Designing a minibinder against an anti-sigma factor antagonist

Our target is an anti-sigma factor antagonist from Eubacteriales, possibly one domain of the full protein: MIIKIYRDNKTVYVKPKGAISFLTINEIKKQVYDFINADDTVLVMDLSKVDFIDSSGIGLLISFLKHMKKRGGKVVLEYPKLGVQKLLEMTRIDQLFEVKKKPEPTTGSWQEFL

Our starting design is a helical minibinder of 68 residues: MTEEELIEELIEAAEELARRAKESGSPRKQRLYADAAEAFYKELIDDEEFYELGLEAYKRVIEIMEGN

Predicted starting complex, target first:
């Protein structure tokens, strides 16, 4: 599994696809930790292309949160699909992480019609 | 949030999920909540610094789900 990872300033963006589960967590963990530098302060997990997260995947997210908190940083979860969002709510993950929902799809479009 | 505050929140989350598992009338939801609770306390058990706190969280989770 190859995931898109890149840095903008001191923020690392991680863009997994498909599943964050017992089958994929070791590979995701390796790629993320191999990429992160000591100066990085924010880890952004883009969940917009993630279809499924199991309990192992929850553990991975907690591991990232612990790691970033030790350096005074944070983890942001972006754009979870409805099913994943409900899982985050049922399991209290949404109370531990900053979760950003997808922006309104009409941003900028209405201004063009004026 | 400090690391100590995060550890406390992980323990509280594990205990709350155990309560949700016990209160659920659905075997599927009970398993979901129990598995999620394990994800929280296991992250403490796997950490050398917080191992003892993780074991205590595990014991409390079991006590909650088994009704004392």
């Amino acid at each position: 599994m190859i995931i898109k990872i890149y840095r903008d300033n001191k923020t690392v963006y991680v863009k997994p696809k498909g599943a964050i589960s017992f089958l994929t967590i070791n590979e995701i963990k390796k790629q993320v930790y191999d990429f992160i530098n000591a100066d990085d302060t924010v880890l952004v997990m883009d969940l917009s292309k993630v279809d499924f997260i199991d309990s192992s995947g929850i553990g991975l997210l907690i591991s990232f949160l612990k790691h970033m908190k030790k350096r005074g940083g944070k983890v942001v979860l972006e754009y979870p699909k409805l099913g994943v969002q409900k899982l985050l709510e049922m399991t209290r993950i949404d109370q531990l992480f900053e979760v950003k929902k997808k922006p309104e799809p009409t941003t900028g479009s209405w201004q063009e019609f004026l | 949030m400090t690391e100590e505050e995060l550890i406390e929140e992980l323990i509280e989350a594990a205990e709350e999920l155990a309560r949700r598992a016990k209160e659920s009338g659905s075997p599927r939801k009970q398993r979901l909540y129990a598995d999620a609770a394990e994800a929280f306390y296991k992250e403490l058990i796997d950490d050398e610094e917080f191992y003892e706190l993780g074991l205590e969280a595990y014991k409390r989770v079991i006590e909650i789900m088994e009704g004392n």

The site is a mostly helical surface of the target. One stretch presents Ile58, Gly59, Ile62, Ser63 and Leu65, followed by the positively charged Lys66, Lys69 and Lys70. Another presents the largely nonpolar Leu87, Met90, Thr91, Ile93 and Leu96, along with Arg92 in a loop. The binder lays its first two helices across both stretches.

Every effect we discuss is computed from a predicted structure, and nothing is measured. In each round a script makes one or two swaps in the best binder so far, the template, and we compare the variant with that template.

Round one tries E3R, and predicted affinity is far lower. The binder's Glu3, early in the first helix, rests against the target's Lys70. Arginine puts a positive charge beside that lysine, but the variant has no reliable placement on the target, so we cannot tell whether repulsion is the cause. We keep the starting design.

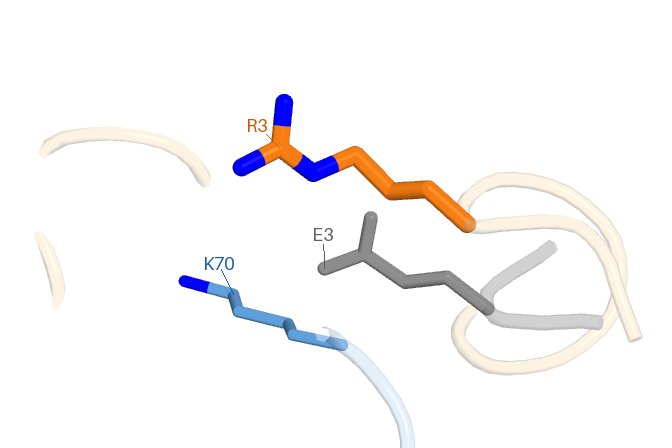
E3R beside the target's Lys70, with the old side chain in gray, the new one in orange and target residues in blue. The close-ups each come from a single predicted structure, whose polar contacts are dashed; the text follows the consensus of the predictions, so the two can differ.

Round two makes E43M, for a large predicted loss. Glu43, in the binder's second helix, lies against the target's Gly59, Ile62 and Ser63, and holds Lys66 through a salt bridge and a backbone hydrogen bond. Methionine cannot form a salt bridge, which may be why no convincing complex emerges.

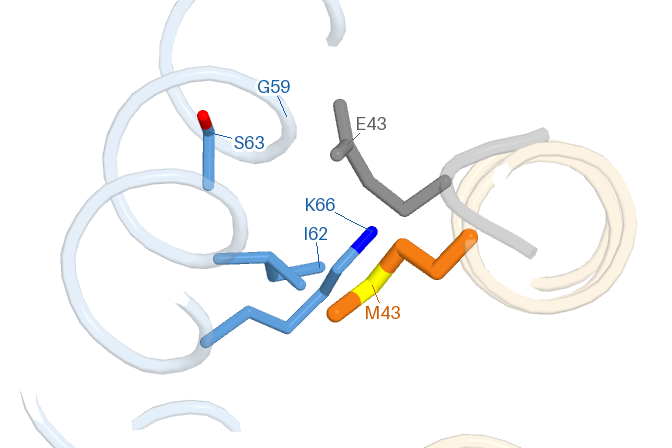
E43M, overlaid on the template's pose, with the target's Gly59, Ile62, Ser63 and Lys66.

Round three combines E3R with A13N, and the predicted effect is positive. In the binder's first helix, Ala13 only grazes the target's Arg92, whereas Asn13 reaches far enough to lie against it and form a hydrogen bond. Arg3 contacts the target's Lys69 as well as Lys70, while the binder's Asp47 loses its salt bridge to Lys70. Since this variant differs from round one only by Asn13, the asparagine accounts for the recovery, though we do not know whether Arg3 adds anything. Both swaps enter the template.

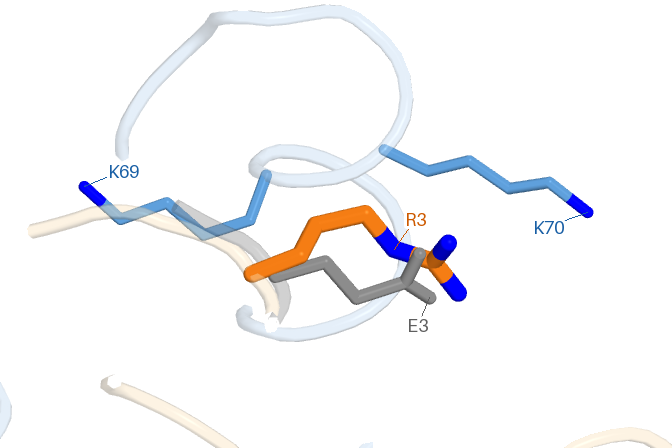
E3R with the target's Lys69 and Lys70.

In round four, R3W and E43W together are expected to hurt badly. Bulky tryptophans replace the arginine beside the target's Lys69 and Lys70 and the glutamate paired with Lys66, and the binder finds no dependable position. Losing that charge pair is a plausible cause, but either swap could contribute.

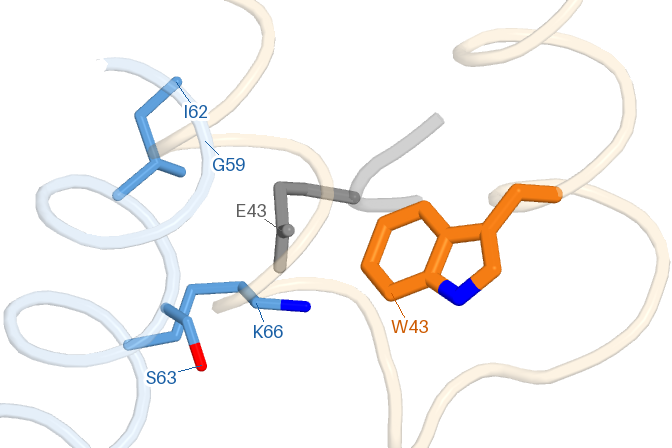
E43W, superimposed on the template's pose, near the target's Gly59, Ile62, Ser63 and Lys66.

Round five pairs K29M with E43P, which is predicted to destabilize the complex severely. The binder's Lys29, in the second helix, had leaned on the target's Met90. Proline at 43 removes the acid facing Lys66 and also tends to disrupt a helix. It is the likelier culprit, although with two swaps and no trustworthy structure that remains an inference.

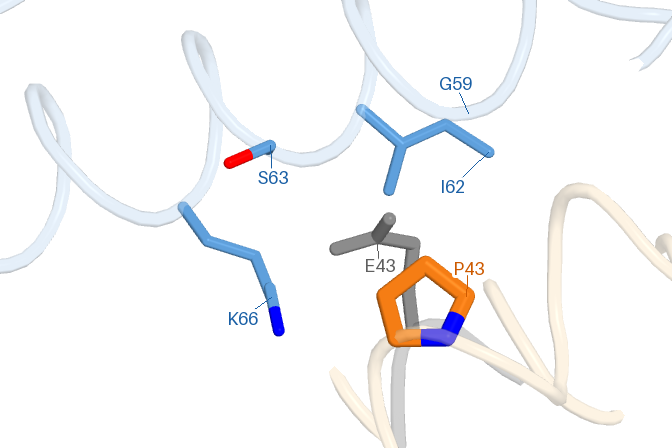
E43P, placed on the template's pose, with the target's Gly59, Ile62, Ser63 and Lys66.

Round six brings E9M and L44I, and predicted affinity is higher. Position 9, in the binder's first helix, touches the target's Leu96 before and after, and nonpolar methionine seems a more natural neighbor for leucine than glutamate is. Position 44, in the second helix, has no lasting target contact as either leucine or isoleucine. The binder's Leu10 and Asp47 give up, respectively, their packing and salt bridge with the target's Lys66. We cannot divide the credit, and both swaps go forward in the template.

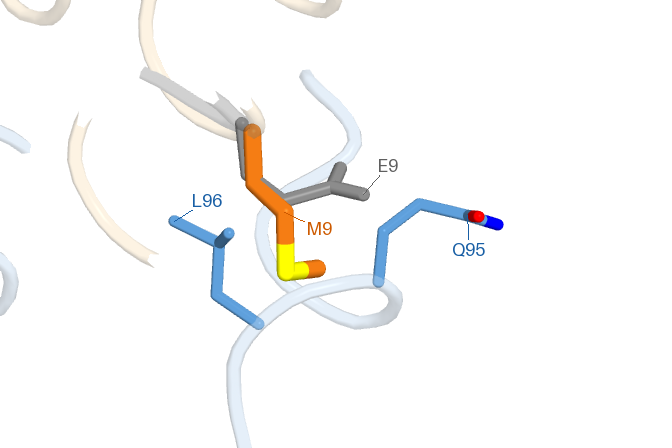
E9M next to the target's Gln95 and Leu96.

With E16Y and E43D in round seven, the predicted effect is strongly negative. Tyr16, in the binder's first helix, lies against the target's Arg92 as Glu16 did. Asp43 keeps the bonds to the target's Lys66 and the contact with Ile62 but, being one carbon shorter, no longer meets Gly59 or Ser63. The binder's Asp47 regains its bridge to Lys66, yet Asn13 loses its hydrogen bond to Arg92, Leu17 leaves that arginine, and Leu6 leaves the target's Leu65. Whichever swap is responsible, a charge pair at 43 does not appear to be enough.

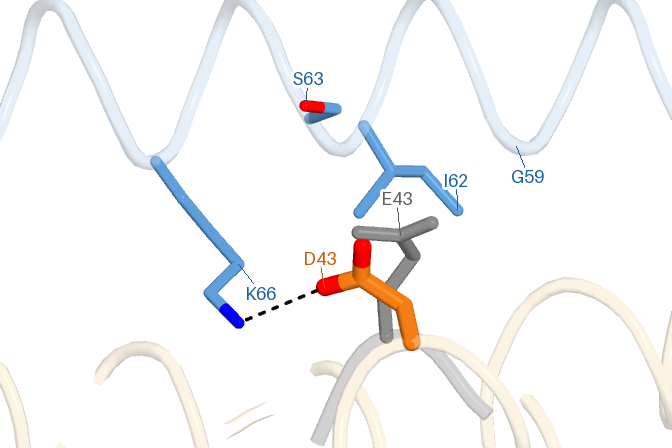
E43D among the target's Gly59, Ile62, Ser63 and Lys66.

Round eight tests L32M and D47E, and the result is a predicted loss. Leu32, in the binder's second helix, covers the target's Leu87, Met90 and Thr91, whereas methionine retains only Met90, and the binder's Lys29 slips off that residue. In the loop after this helix, Glu47 makes a salt bridge with the target's Lys66, which Asp47 only brushes. The binder's Arg20 also gains a hydrogen bond to the Met90 backbone. The lost nonpolar packing may outweigh these bonds, or Glu47 may carry a cost of its own.

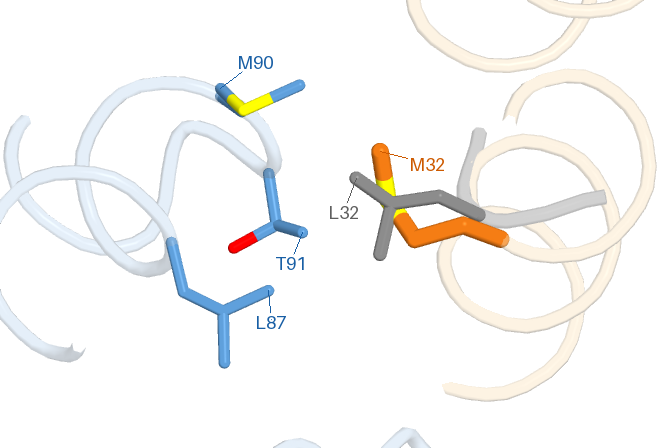
L32M against the target's Leu87, Met90 and Thr91.

Round nine makes R20N, and predicted affinity is essentially unchanged. Arg20, in the binder's first helix, lies against the target's Arg92, like charge beside like charge. The shorter, neutral asparagine drops both the contact and any repulsion, which may cancel out, while the binder's Phe40 picks up the target's Ile58. The template keeps Arg20.

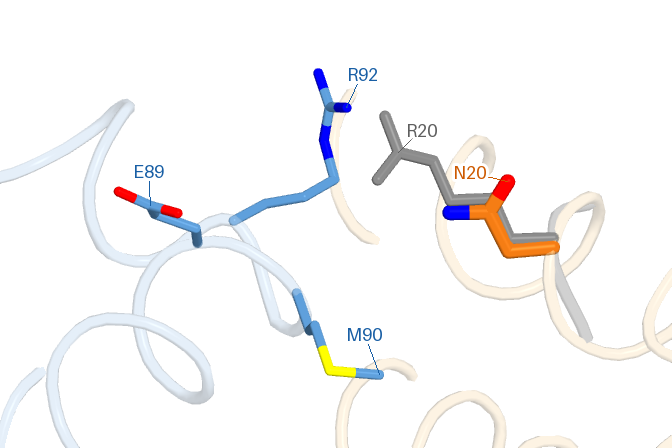
R20N near the target's Glu89, Met90 and Arg92.

For D47W in round ten, the predicted effect is neutral. Tryptophan spreads over the target's Lys66 and Lys70, well beyond the reach of the aspartate. The binder's Met1 gains a backbone hydrogen bond to the target's Lys69, but its Leu6 loses contact with Lys66. The extra surface brings no net benefit, so Asp47 stays.

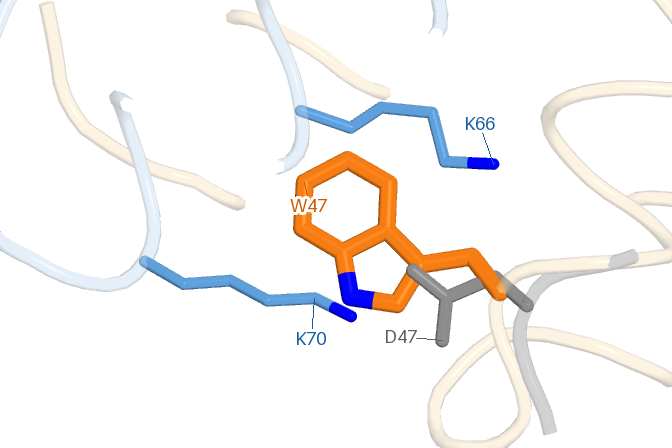
D47W with the target's Lys66 and Lys70.

Round eleven joins E16P to D47E, and predicted affinity is much lower. Glu16 had rested on the target's Arg92, and Asp47 at the edge of Lys66, but the variant yields no credible complex to inspect. Proline lacks the backbone hydrogen that a helix needs, so it may distort the binder's first helix, although we cannot separate its effect from that of Glu47.

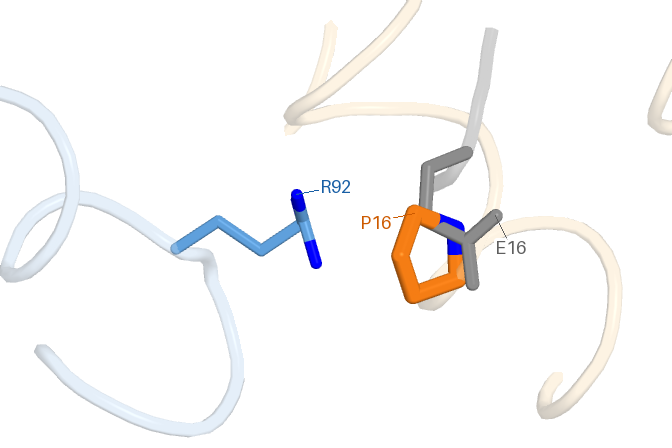
E16P, overlaid on the template's pose, beside the target's Arg92.

In round twelve, L6K is predicted to destabilize the complex greatly. Leu6, in the binder's first helix, nestles against the target's Leu65 and the side chains of Lys66 and Lys69. Lysine would push a positive charge into a spot that is both greasy and already positive, a likely reason that no well-defined complex forms.

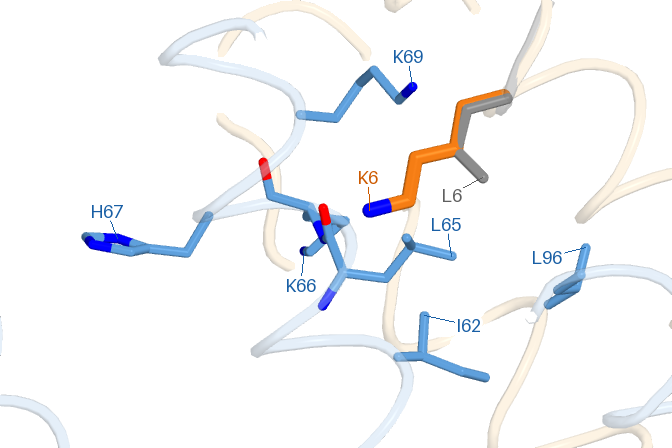
L6K, set on the template's pose, among the target's Ile62, Leu65, Lys66, Lys69 and Leu96.

Round thirteen swaps in L17N and Y33D, with a heavy predicted loss. The binder's Leu17, in the first helix, sits on the target's Thr91 and Arg92, and its Tyr33, in the second, sits on Met90. The variant cannot be placed with any certainty. Two smaller, more polar side chains probably leave this patch poorly covered.

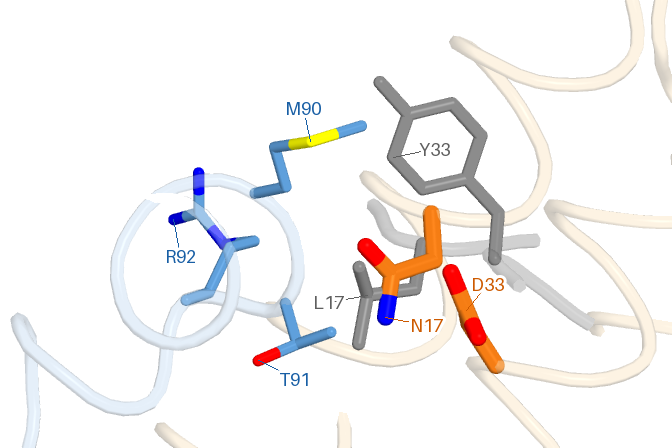
L17N and Y33D, superimposed on the template's pose, with the target's Met90, Thr91 and Arg92.

Round fourteen tries E16D, which is expected to hurt. Asp16 keeps the contact that Glu16 had with the target's Arg92 and even adds a salt bridge, so the contacts do not explain the result. Aspartate is a poorer helix former than glutamate, which could be part of the reason.

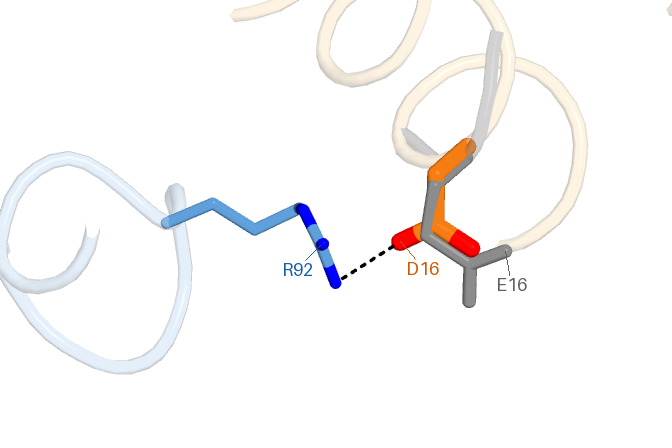
E16D facing the target's Arg92.

Round fifteen makes D47Q, and the predicted effect is sharply negative. Glutamine lies against the target's Lys66 more fully than aspartate does, and no contact is lost. Removing the negative charge is not a sufficient explanation, because uncharged tryptophan is tolerated here. The cause remains unclear.

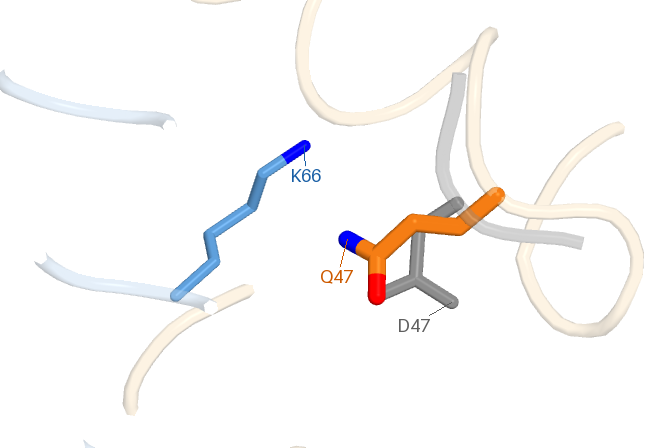
D47Q beside the target's Lys66.

In round sixteen, L17N with R20Q gives a large predicted loss. Asn17 stays on the target's Thr91 and hydrogen bonds to its backbone, but lets go of Arg92. Gln20 also leaves Arg92, as does the binder's Asn13, hydrogen bond included. In exchange, the binder's Glu16 forms a salt bridge to Arg92 and its Asp35 meets the target's Ser55. Since dropping Arg20 makes little difference in round nine, suspicion falls on the loss of Leu17, though that swap is never tested alone.

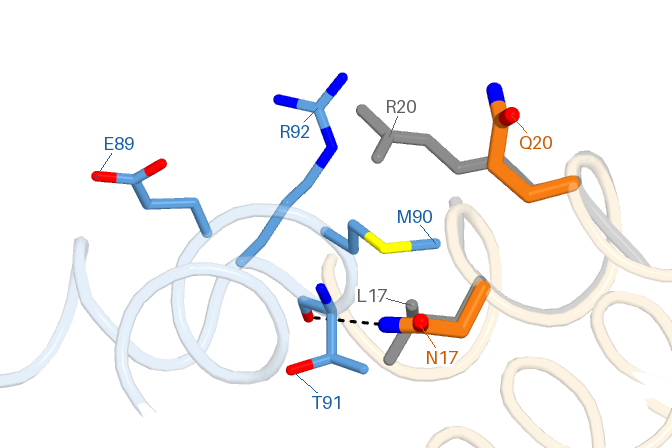
L17N and R20Q near the target's Glu89, Met90, Thr91 and Arg92.

Round seventeen makes F40Y, and predicted affinity is far higher. Phe40, in the binder's second helix, sits among the target's Ile62, Ile93 and Leu96. Tyrosine keeps the packing on Ile62 and Leu96 and gains hydrogen bonding to the backbone of Thr91, Arg92 and Ile93. The added hydroxyl presumably satisfies polar backbone groups at the edge of this nonpolar patch. The ring's packing on Ile93 drops away, as does the contact between the binder's Leu32 and the target's Thr91. Tyr40 joins the template.

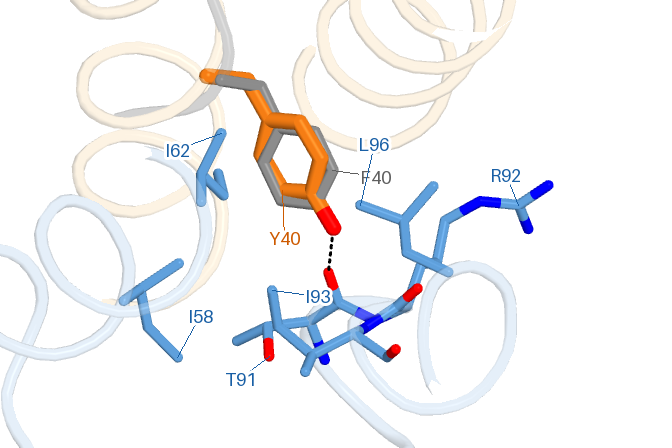
F40Y among the target's Ile58, Ile62, Thr91, Arg92, Ile93 and Leu96.

Round eighteen combines M1R and D47E, which are expected to hurt substantially. Met1, at the binder's tip, only skims the target's Lys69, and arginine makes no persistent contact. Glu47 lies against the target's Lys66 and forms a salt bridge with it, and the binder's Asp46 gains another to the same lysine. These contacts do not account for the loss, and the template stands.

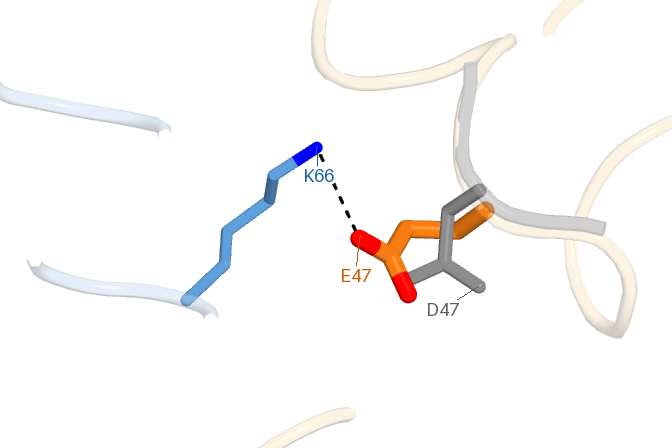
D47E with the target's Lys66.

The best design overall comes from round seventeen. It carries E3R, E9M, A13N, F40Y and L44I, and its predicted affinity is far higher than that of the starting design.

Its sequence is: MTREELIEMLIENAEELARRAKESGSPRKQRLYADAAEAYYKEIIDDEEFYELGLEAYKRVIEIMEGN

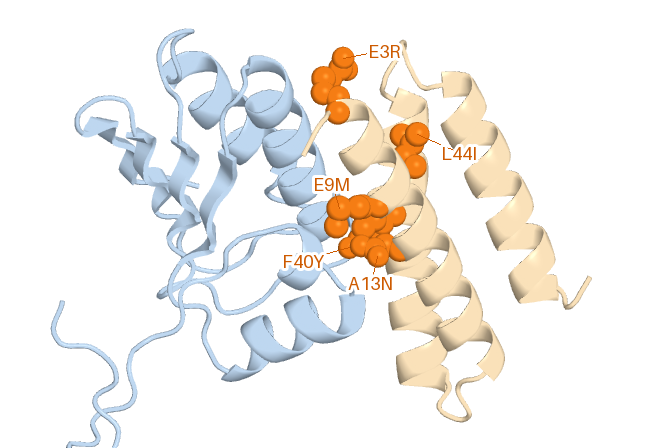
The whole final complex, with the target in pale blue, the binder in pale orange and the side chains that differ from the start as orange spheres.

So what does this target want from a binder? The predictions favor nonpolar packing combined with well-placed hydrogen bonds. The clearest cases are tyrosine at binder position 40, packing on the target's Ile62 and Leu96 while bonding to the backbone from Thr91 to Ile93, and asparagine at 13, bonding to the target's Arg92. Glutamate at 43 is favored over every replacement tried, apparently because it offers both the charge for the target's Lys66 and the length to cover Gly59 and Ser63.

Around these, the predictions favor leucine at binder position 6, against the target's Leu65 and neighboring lysines. With less certainty, since the swaps come in pairs, they favor methionine at 9 against Leu96, and Leu17, Leu32 and Tyr33 over the target's patch from Leu87 to Arg92. Binder position 20 can do without its arginine, while 47 responds unevenly and never improves on aspartate.

The predictions argue against a positive charge at binder position 6, proline within the binding helices, and small polar residues in place of the nonpolar contacts. They also discourage adding salt bridges for their own sake, since the new ones made from binder positions 16 and 47 all appear in variants with lower predicted affinity.